Mutations in a Minibinder Against a Companilactobacillus Chemotaxis Protein

The target was a chemotaxis protein from Companilactobacillus, or possibly one domain of it. Its largely helical site combined nonpolar patches with polar and acidic side chains. The binder was a three-helix minibinder of 66 residues.

Target sequence: MNPAQKRAVQYSGLINRLVSTIQENQDLLNPEFEILRKALDRDQVDKVDPVRYKRYQHDFEKGAVDYKKLADQLKKGKAPARLMGIHLSLVSSFNKYVEGCEMMSESINDDQTIDRQKFDDAEKIQDENMDKFSKLMQKMAAMGQ

Starting binder: MSEEAKAFLEFMKSLIDPDDEEGKKIIEKAAKNLLRFLEFQKYARGWGGSKYDAEKIKEYKKKYYQ

All structures and binding effects were obtained by computation, not by experiment. Each mutant carried three binder mutations and was compared with the parent sequence, the best design up to that point.

1. The mutant Asn33Lys, Phe40Tyr, Tyr65Ala performed about as well as the parent sequence in silico and was set aside. Tyr40 added hydrogen bonds to target Asp27, but Lys33 lost those to target Asn16 and Ser20, and Ala65 lost its hold on target Gln23. Gains and losses may have cancelled.

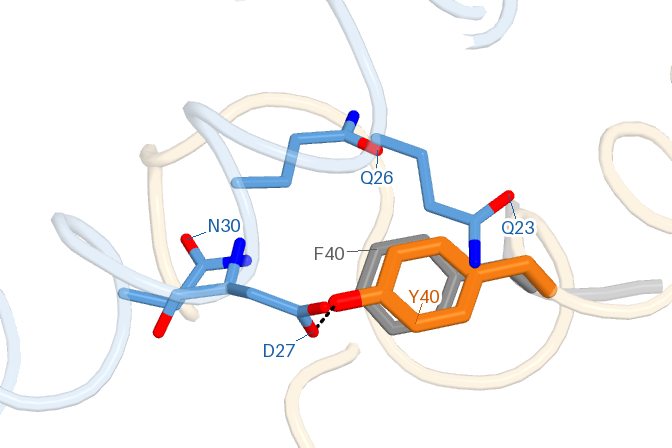
Phe40Tyr beside target Gln23, Gln26, Asp27 and Asn30, with the old side chain gray, the new one orange and target residues blue. These views use one predicted model apiece and draw its polar contacts as dashes; the text counts only contacts that most of the models share.

2. Glu10Lys, Ile26Val and Leu38Phe were together expected to enhance affinity, and were carried forward. In helix 2, Phe38 retained target Met137 and Gln138 and reached Ala141, plausibly because a ring covered more of this partly nonpolar surface. Val26 still lay against target Val9 and Ser12, while position 10 had no lasting contact either way.

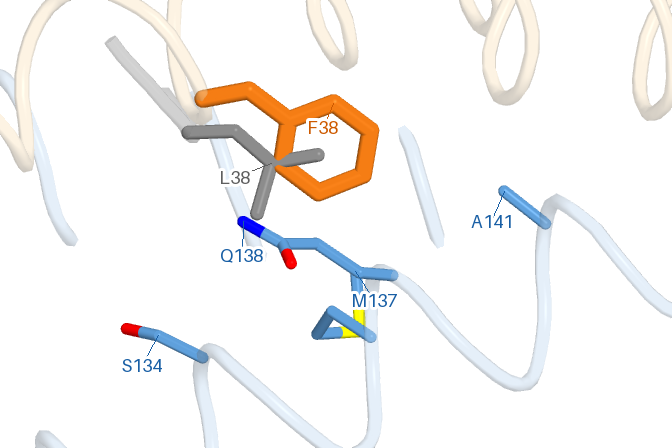
Leu38Phe with target Ser134, Met137, Gln138 and Ala141.

3. With Glu3Lys, Ala44Thr and Arg45Ala, the binder outperformed the parent sequence in silico and replaced it. In the loop after helix 2, Thr44 formed a hydrogen bond to target Asn30, which alanine had only grazed. Ala45 settled against target Asp127, which arginine had hardly engaged despite its complementary charge. Lys3 made no persistent contact.

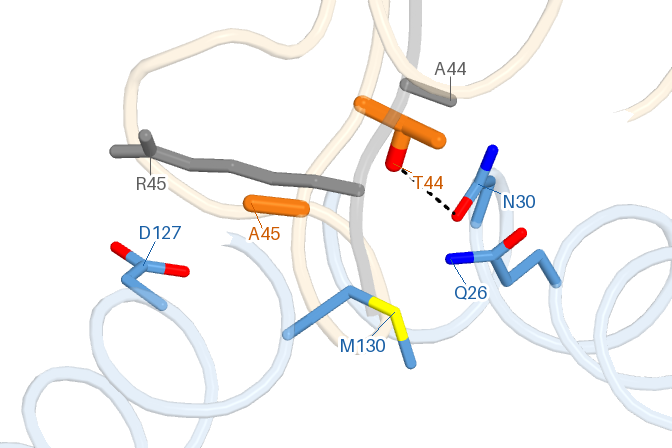
Arg45Ala and Ala44Thr with target Gln26, Asn30, Asp127 and Met130.

4. Met12Ala, Leu15Phe and Phe37Leu gave a far poorer predicted binder, which was discarded. Met12 and Leu15 had shared target Ala8 and Pro80, and Phe37 had covered target Val19, Ile22, Phe133, Ser134 and Met137. Two hydrophobic patches may have been disturbed at once, but the mutant could not be placed reliably, so its contacts were unknown.

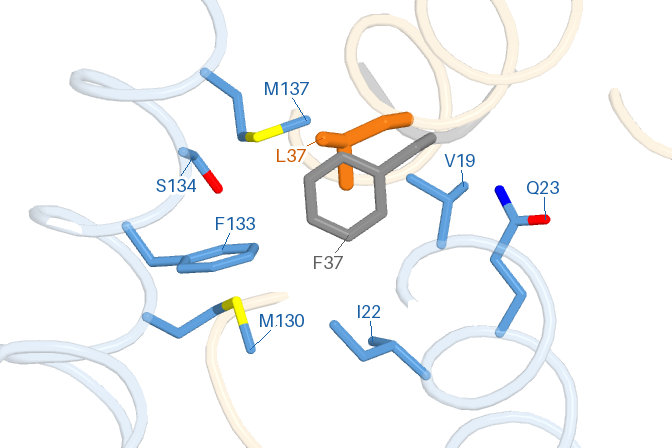
Phe37Leu with target Val19, Ile22, Phe133, Met137 and neighbours.

5. The combination Phe40Gln, Tyr60Phe, Lys61Phe underperformed in silico and was not retained. Gln40 hydrogen-bonded to target Gln23, Gln26 and Asp27, but helix 3 lost both the Tyr60 hydrogen bond to Gln23 and the Lys61 salt bridge to Asp27. Phenylalanine could supply neither, and the new bonds apparently did not compensate.

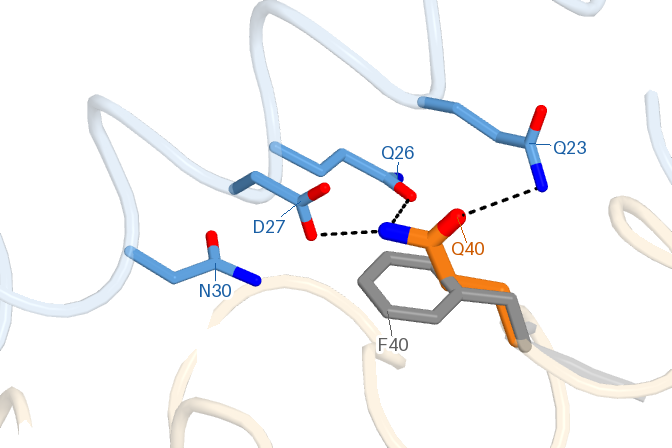
Phe40Gln with target Gln23, Gln26, Asp27 and Asn30.

6. Ser50Pro, Lys58Ala and Lys61His produced a better predicted binder, which became the parent sequence. His61 replaced the salt bridge to target Asp27 with a hydrogen bond. Pro50 remained peripheral and Ala58 had no stable contact, yet the backbone of binder Ala45 and Gly46 gained hydrogen bonds to target Gln26 and Tyr97, respectively. Proline may have stiffened the loop favorably.

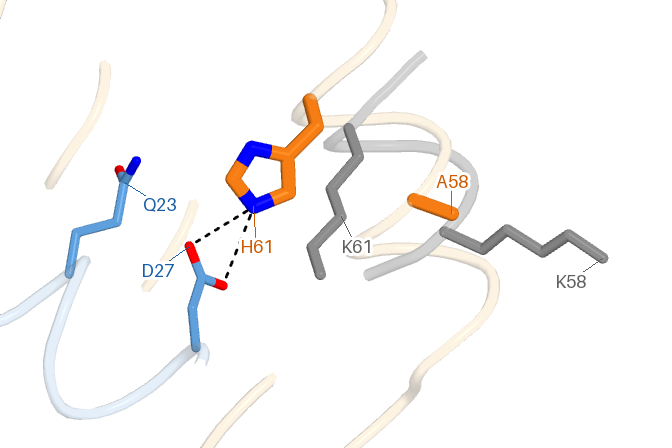
Lys61His and Lys58Ala with target Gln23 and Asp27.

7. Phe37Trp, Ala45Gly and Tyr65Gly were expected to leave affinity essentially unchanged, and the parent sequence stood. Trp37 preserved phenylalanine's contacts and added target Met130, suggesting room for a larger ring. Gly45 kept the backbone bond to target Gln26 but lost the packing against Asp127, and Gly65 relinquished target Gln23.

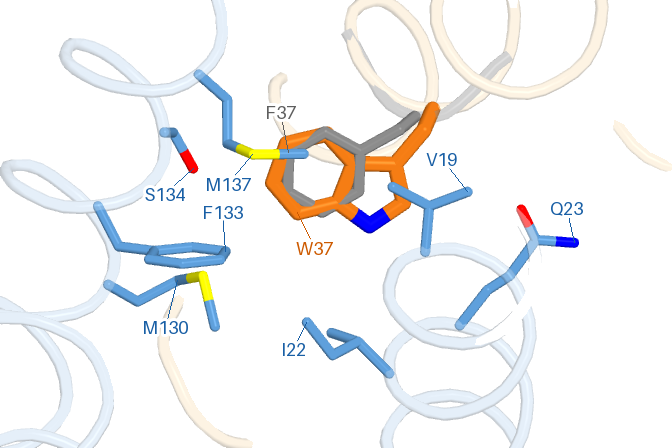
Phe37Trp with target Val19, Ile22, Met130, Phe133, Met137 and neighbours.

8. Met12Ile, Tyr60Leu and His61Lys were predicted to reduce affinity sharply and were rejected. In helix 1, Ile12 retained target Ala8 but lost Tyr11 and Pro80, perhaps lacking methionine's flexible reach. Leu60 no longer engaged target Gln23, and Lys61 touched target Asp27 without bonding to it.

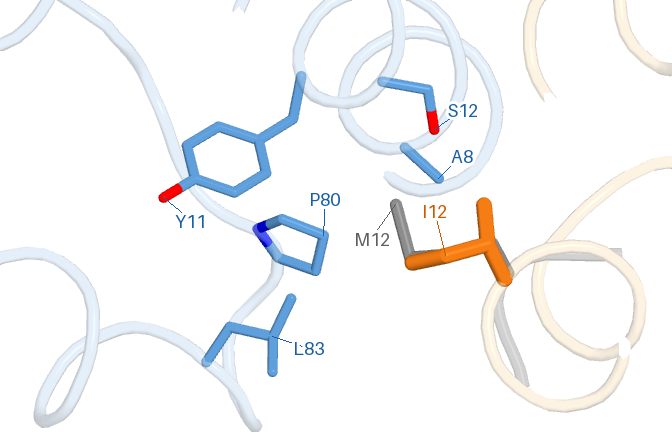
Met12Ile with target Ala8, Tyr11, Ser12, Pro80 and Leu83.

9. The mutant Asp20Asn, Ala45Arg, Gly49Asp was a poorer predicted binder and was dropped. Asn20 gained a hydrogen bond to target Gln5, but Arg45 lost alanine's contacts, and binder Gly46 lost its backbone bonds. Asp49 gave up glycine's backbone bond to target Glu34, possibly through charge repulsion. The loop seemed to suit small residues at these positions.

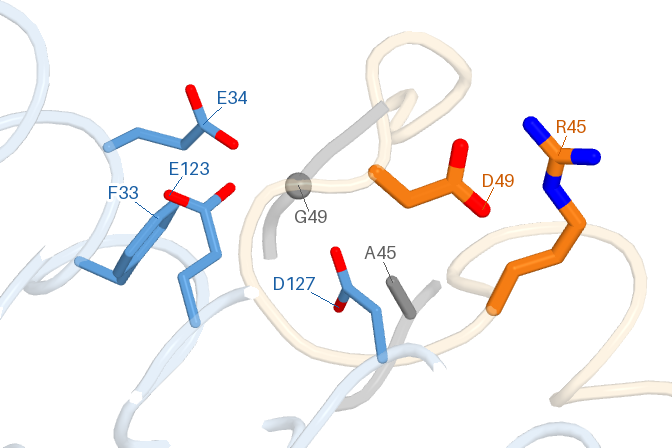
Ala45Arg and Gly49Asp with target Phe33, Glu34, Glu123 and Asp127.

10. Carrying Ile16Ala, Phe37Leu and Gly46Arg, the binder greatly underperformed in silico and was not kept. Arg46 formed a salt bridge with target Asp127 but forfeited backbone bonds to Tyr97 and Asp127. Leu37 held only target Val19 and Met137, and Ala16 loosened from target Gln5. As in mutant 4, leucine may have underfilled the space at position 37.

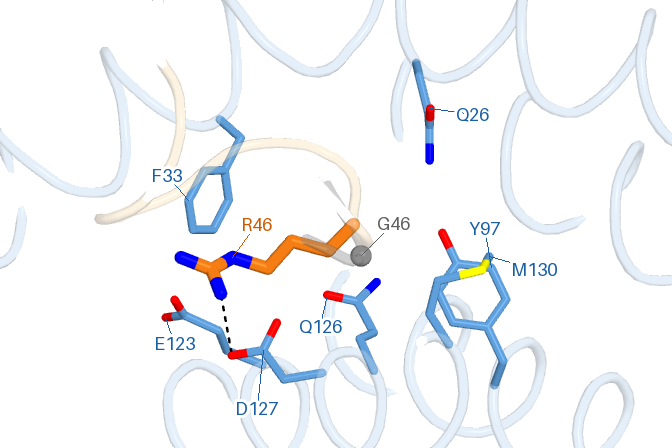
Gly46Arg with target Gln26, Tyr97, Asp127 and neighbours.

11. Ala7Val, Ile16Val and Ala30Ile led to a large expected reduction in affinity and were abandoned. Val7 lost target Ala142, and Val16 only brushed target Gln5. Although Ile30 added target Asn16, binder Phe8 lost its backbone bond to target Ala141. Branched side chains replacing the alanines may have displaced the closely fitted helices.

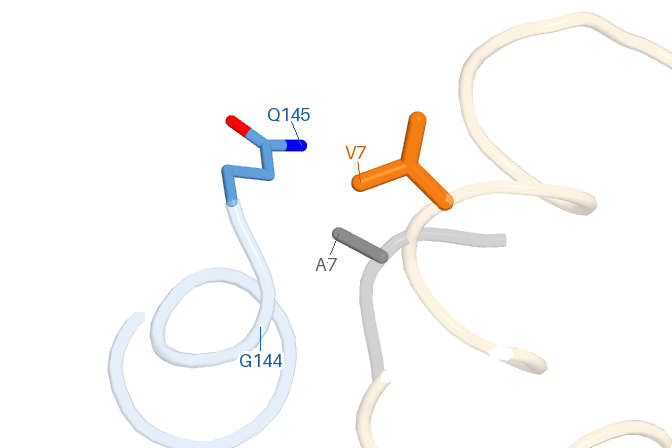
Ala7Val with target Gly144 and Gln145, the old binder superimposed on the new pose.

12. Leu15Val, Ala30Tyr and Trp47Val made a much poorer predicted binder, leaving the parent sequence in place. Trp47 had hydrogen-bonded to target Asn25 and filled a pocket including Leu29, Phe33, Phe60, Tyr67, Cys101 and Met104. Val47 reached only Leu29, Phe33 and Met104, probably leaving much of it empty. Val15 lost target Pro80, and Tyr30 found no partner beyond target Ser12.

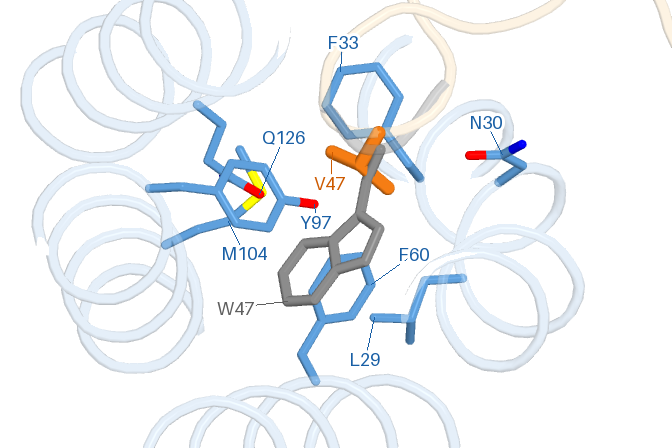
Trp47Val with target Leu29, Phe33, Phe60, Met104 and neighbours.

13. Ala54Pro, Tyr60Leu and His61Lys roughly matched the parent sequence in silico and were not adopted. Position 54 stayed off the interface, Leu60 lost target Gln23, and Lys61 formed a salt bridge with target Asp27. Mutant 8 shared the latter two mutations, implicating Met12Ile in its decline, although compensation by Pro54 could not be excluded.

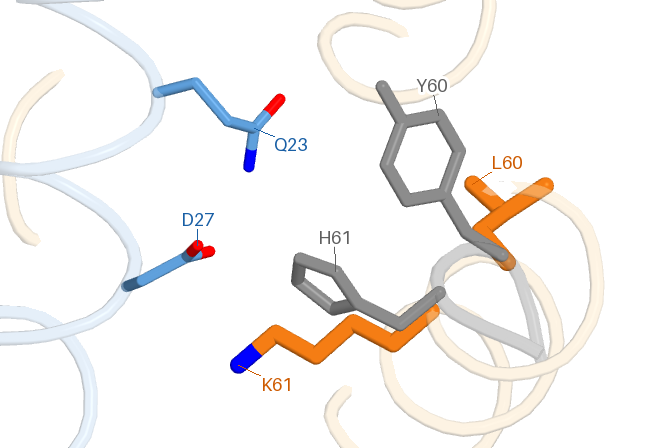
His61Lys and Tyr60Leu with target Gln23 and Asp27.

14. Val26Ser, Ile27Leu and His61Lys were expected to reduce affinity substantially and were discarded. Ser26 exchanged packing against target Val9 and Ser12 for a hydrogen bond to Ser12, while position 27 remained marginal. Lys61 paired with target Asp27 as in mutant 13, so the likelier cause was lost nonpolar contact or altered packing in helix 2.

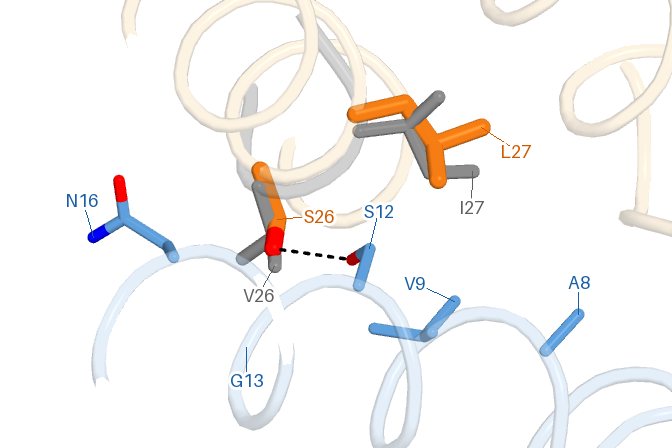
Val26Ser and Ile27Leu with target Ala8, Val9, Ser12, Gly13 and Asn16.

15. The mutant Ala30Val, Phe40Trp, Tyr52Leu underperformed by a wide margin in silico and was set aside. Val30 added target Ile15 and Asn16, but Trp40 lost target Gln23 and Asp27, and Leu52 shifted from target Asn30 toward Pro31. Every enlargement of Ala30 had now accompanied a steep decline, suggesting limited room, though none was tested alone.

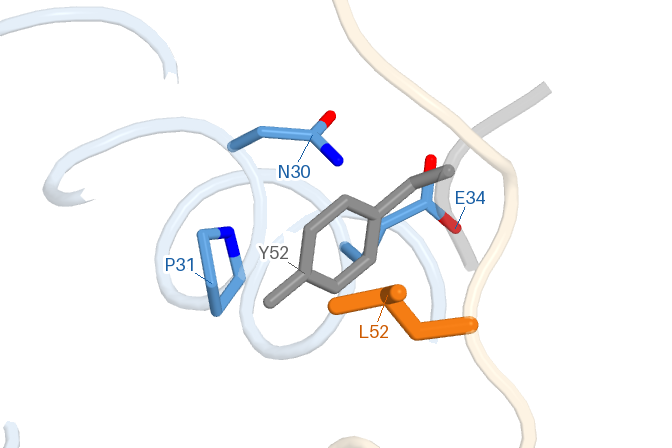
Tyr52Leu with target Asn30, Pro31 and Glu34, the old binder superimposed on the new pose.

16. Gly23Trp, Phe38Tyr and Trp47Leu yielded a markedly poorer predicted binder, which was rejected. No dependable pose emerged, so any explanation was tentative. Leucine probably could not fill the pocket of binder Trp47, while Trp23 added bulk near target Val9 and Tyr38 brought a hydroxyl toward target Met137 and Ala141.

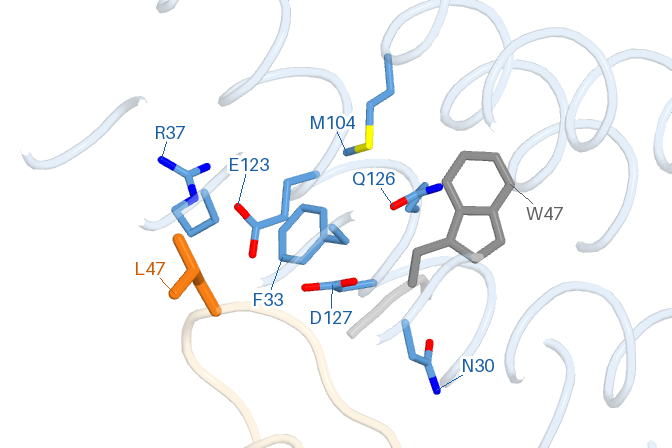
Trp47Leu with target Phe33, Met104, Gln126 and neighbours, the mutant superimposed on the earlier design's pose.

The best design was mutant 6, which accumulated the mutations of mutants 2, 3 and 6. It was a far better predicted binder than the starting design, and its interface was modelled with confidence.

Final binder: MSKEAKAFLKFMKSLIDPDDEEGKKVIEKAAKNLLRFFEFQKYTAGWGGPKYDAEKIAEYHKKYYQ

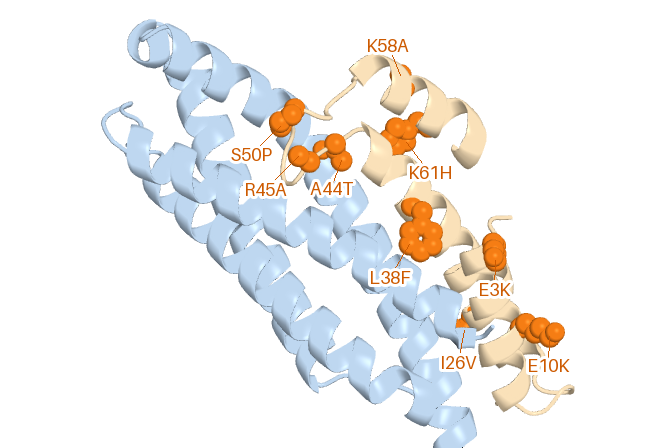
The final complex, with the target pale blue, the binder pale orange and side chains differing from the start as orange spheres.

Because mutations came in groups, individual preferences remained inferences. The predictions favored large aromatic anchors: binder Trp47 in the pocket around target Phe33 and Phe60, phenylalanine or tryptophan at 37 against target Val19 and Phe133, and Phe38 beside target Met137. Binder Phe8 and Phe11, never varied, covered target Met140 and Leu83, respectively. Around target Gln5 to Ser12 and Pro80, the preferred binder residues were nonpolar: Met12, Leu15, Ile16 and Val26, with small alanines at 7 and 30.

On the polar side, the predictions favored binder Thr44 for target Asn30, a small residue at 45, and glycines at 46 and 49 for backbone hydrogen bonding. Target Asp27 was suited by phenylalanine or tyrosine at binder position 40 and histidine or lysine at 61, whereas the tyrosines at 60 and 65 appeared less essential. The changes to avoid were shrinking the anchors, shortening Met12, enlarging Ala30, and trading nonpolar packing or loop backbone bonds for an isolated hydrogen bond or salt bridge.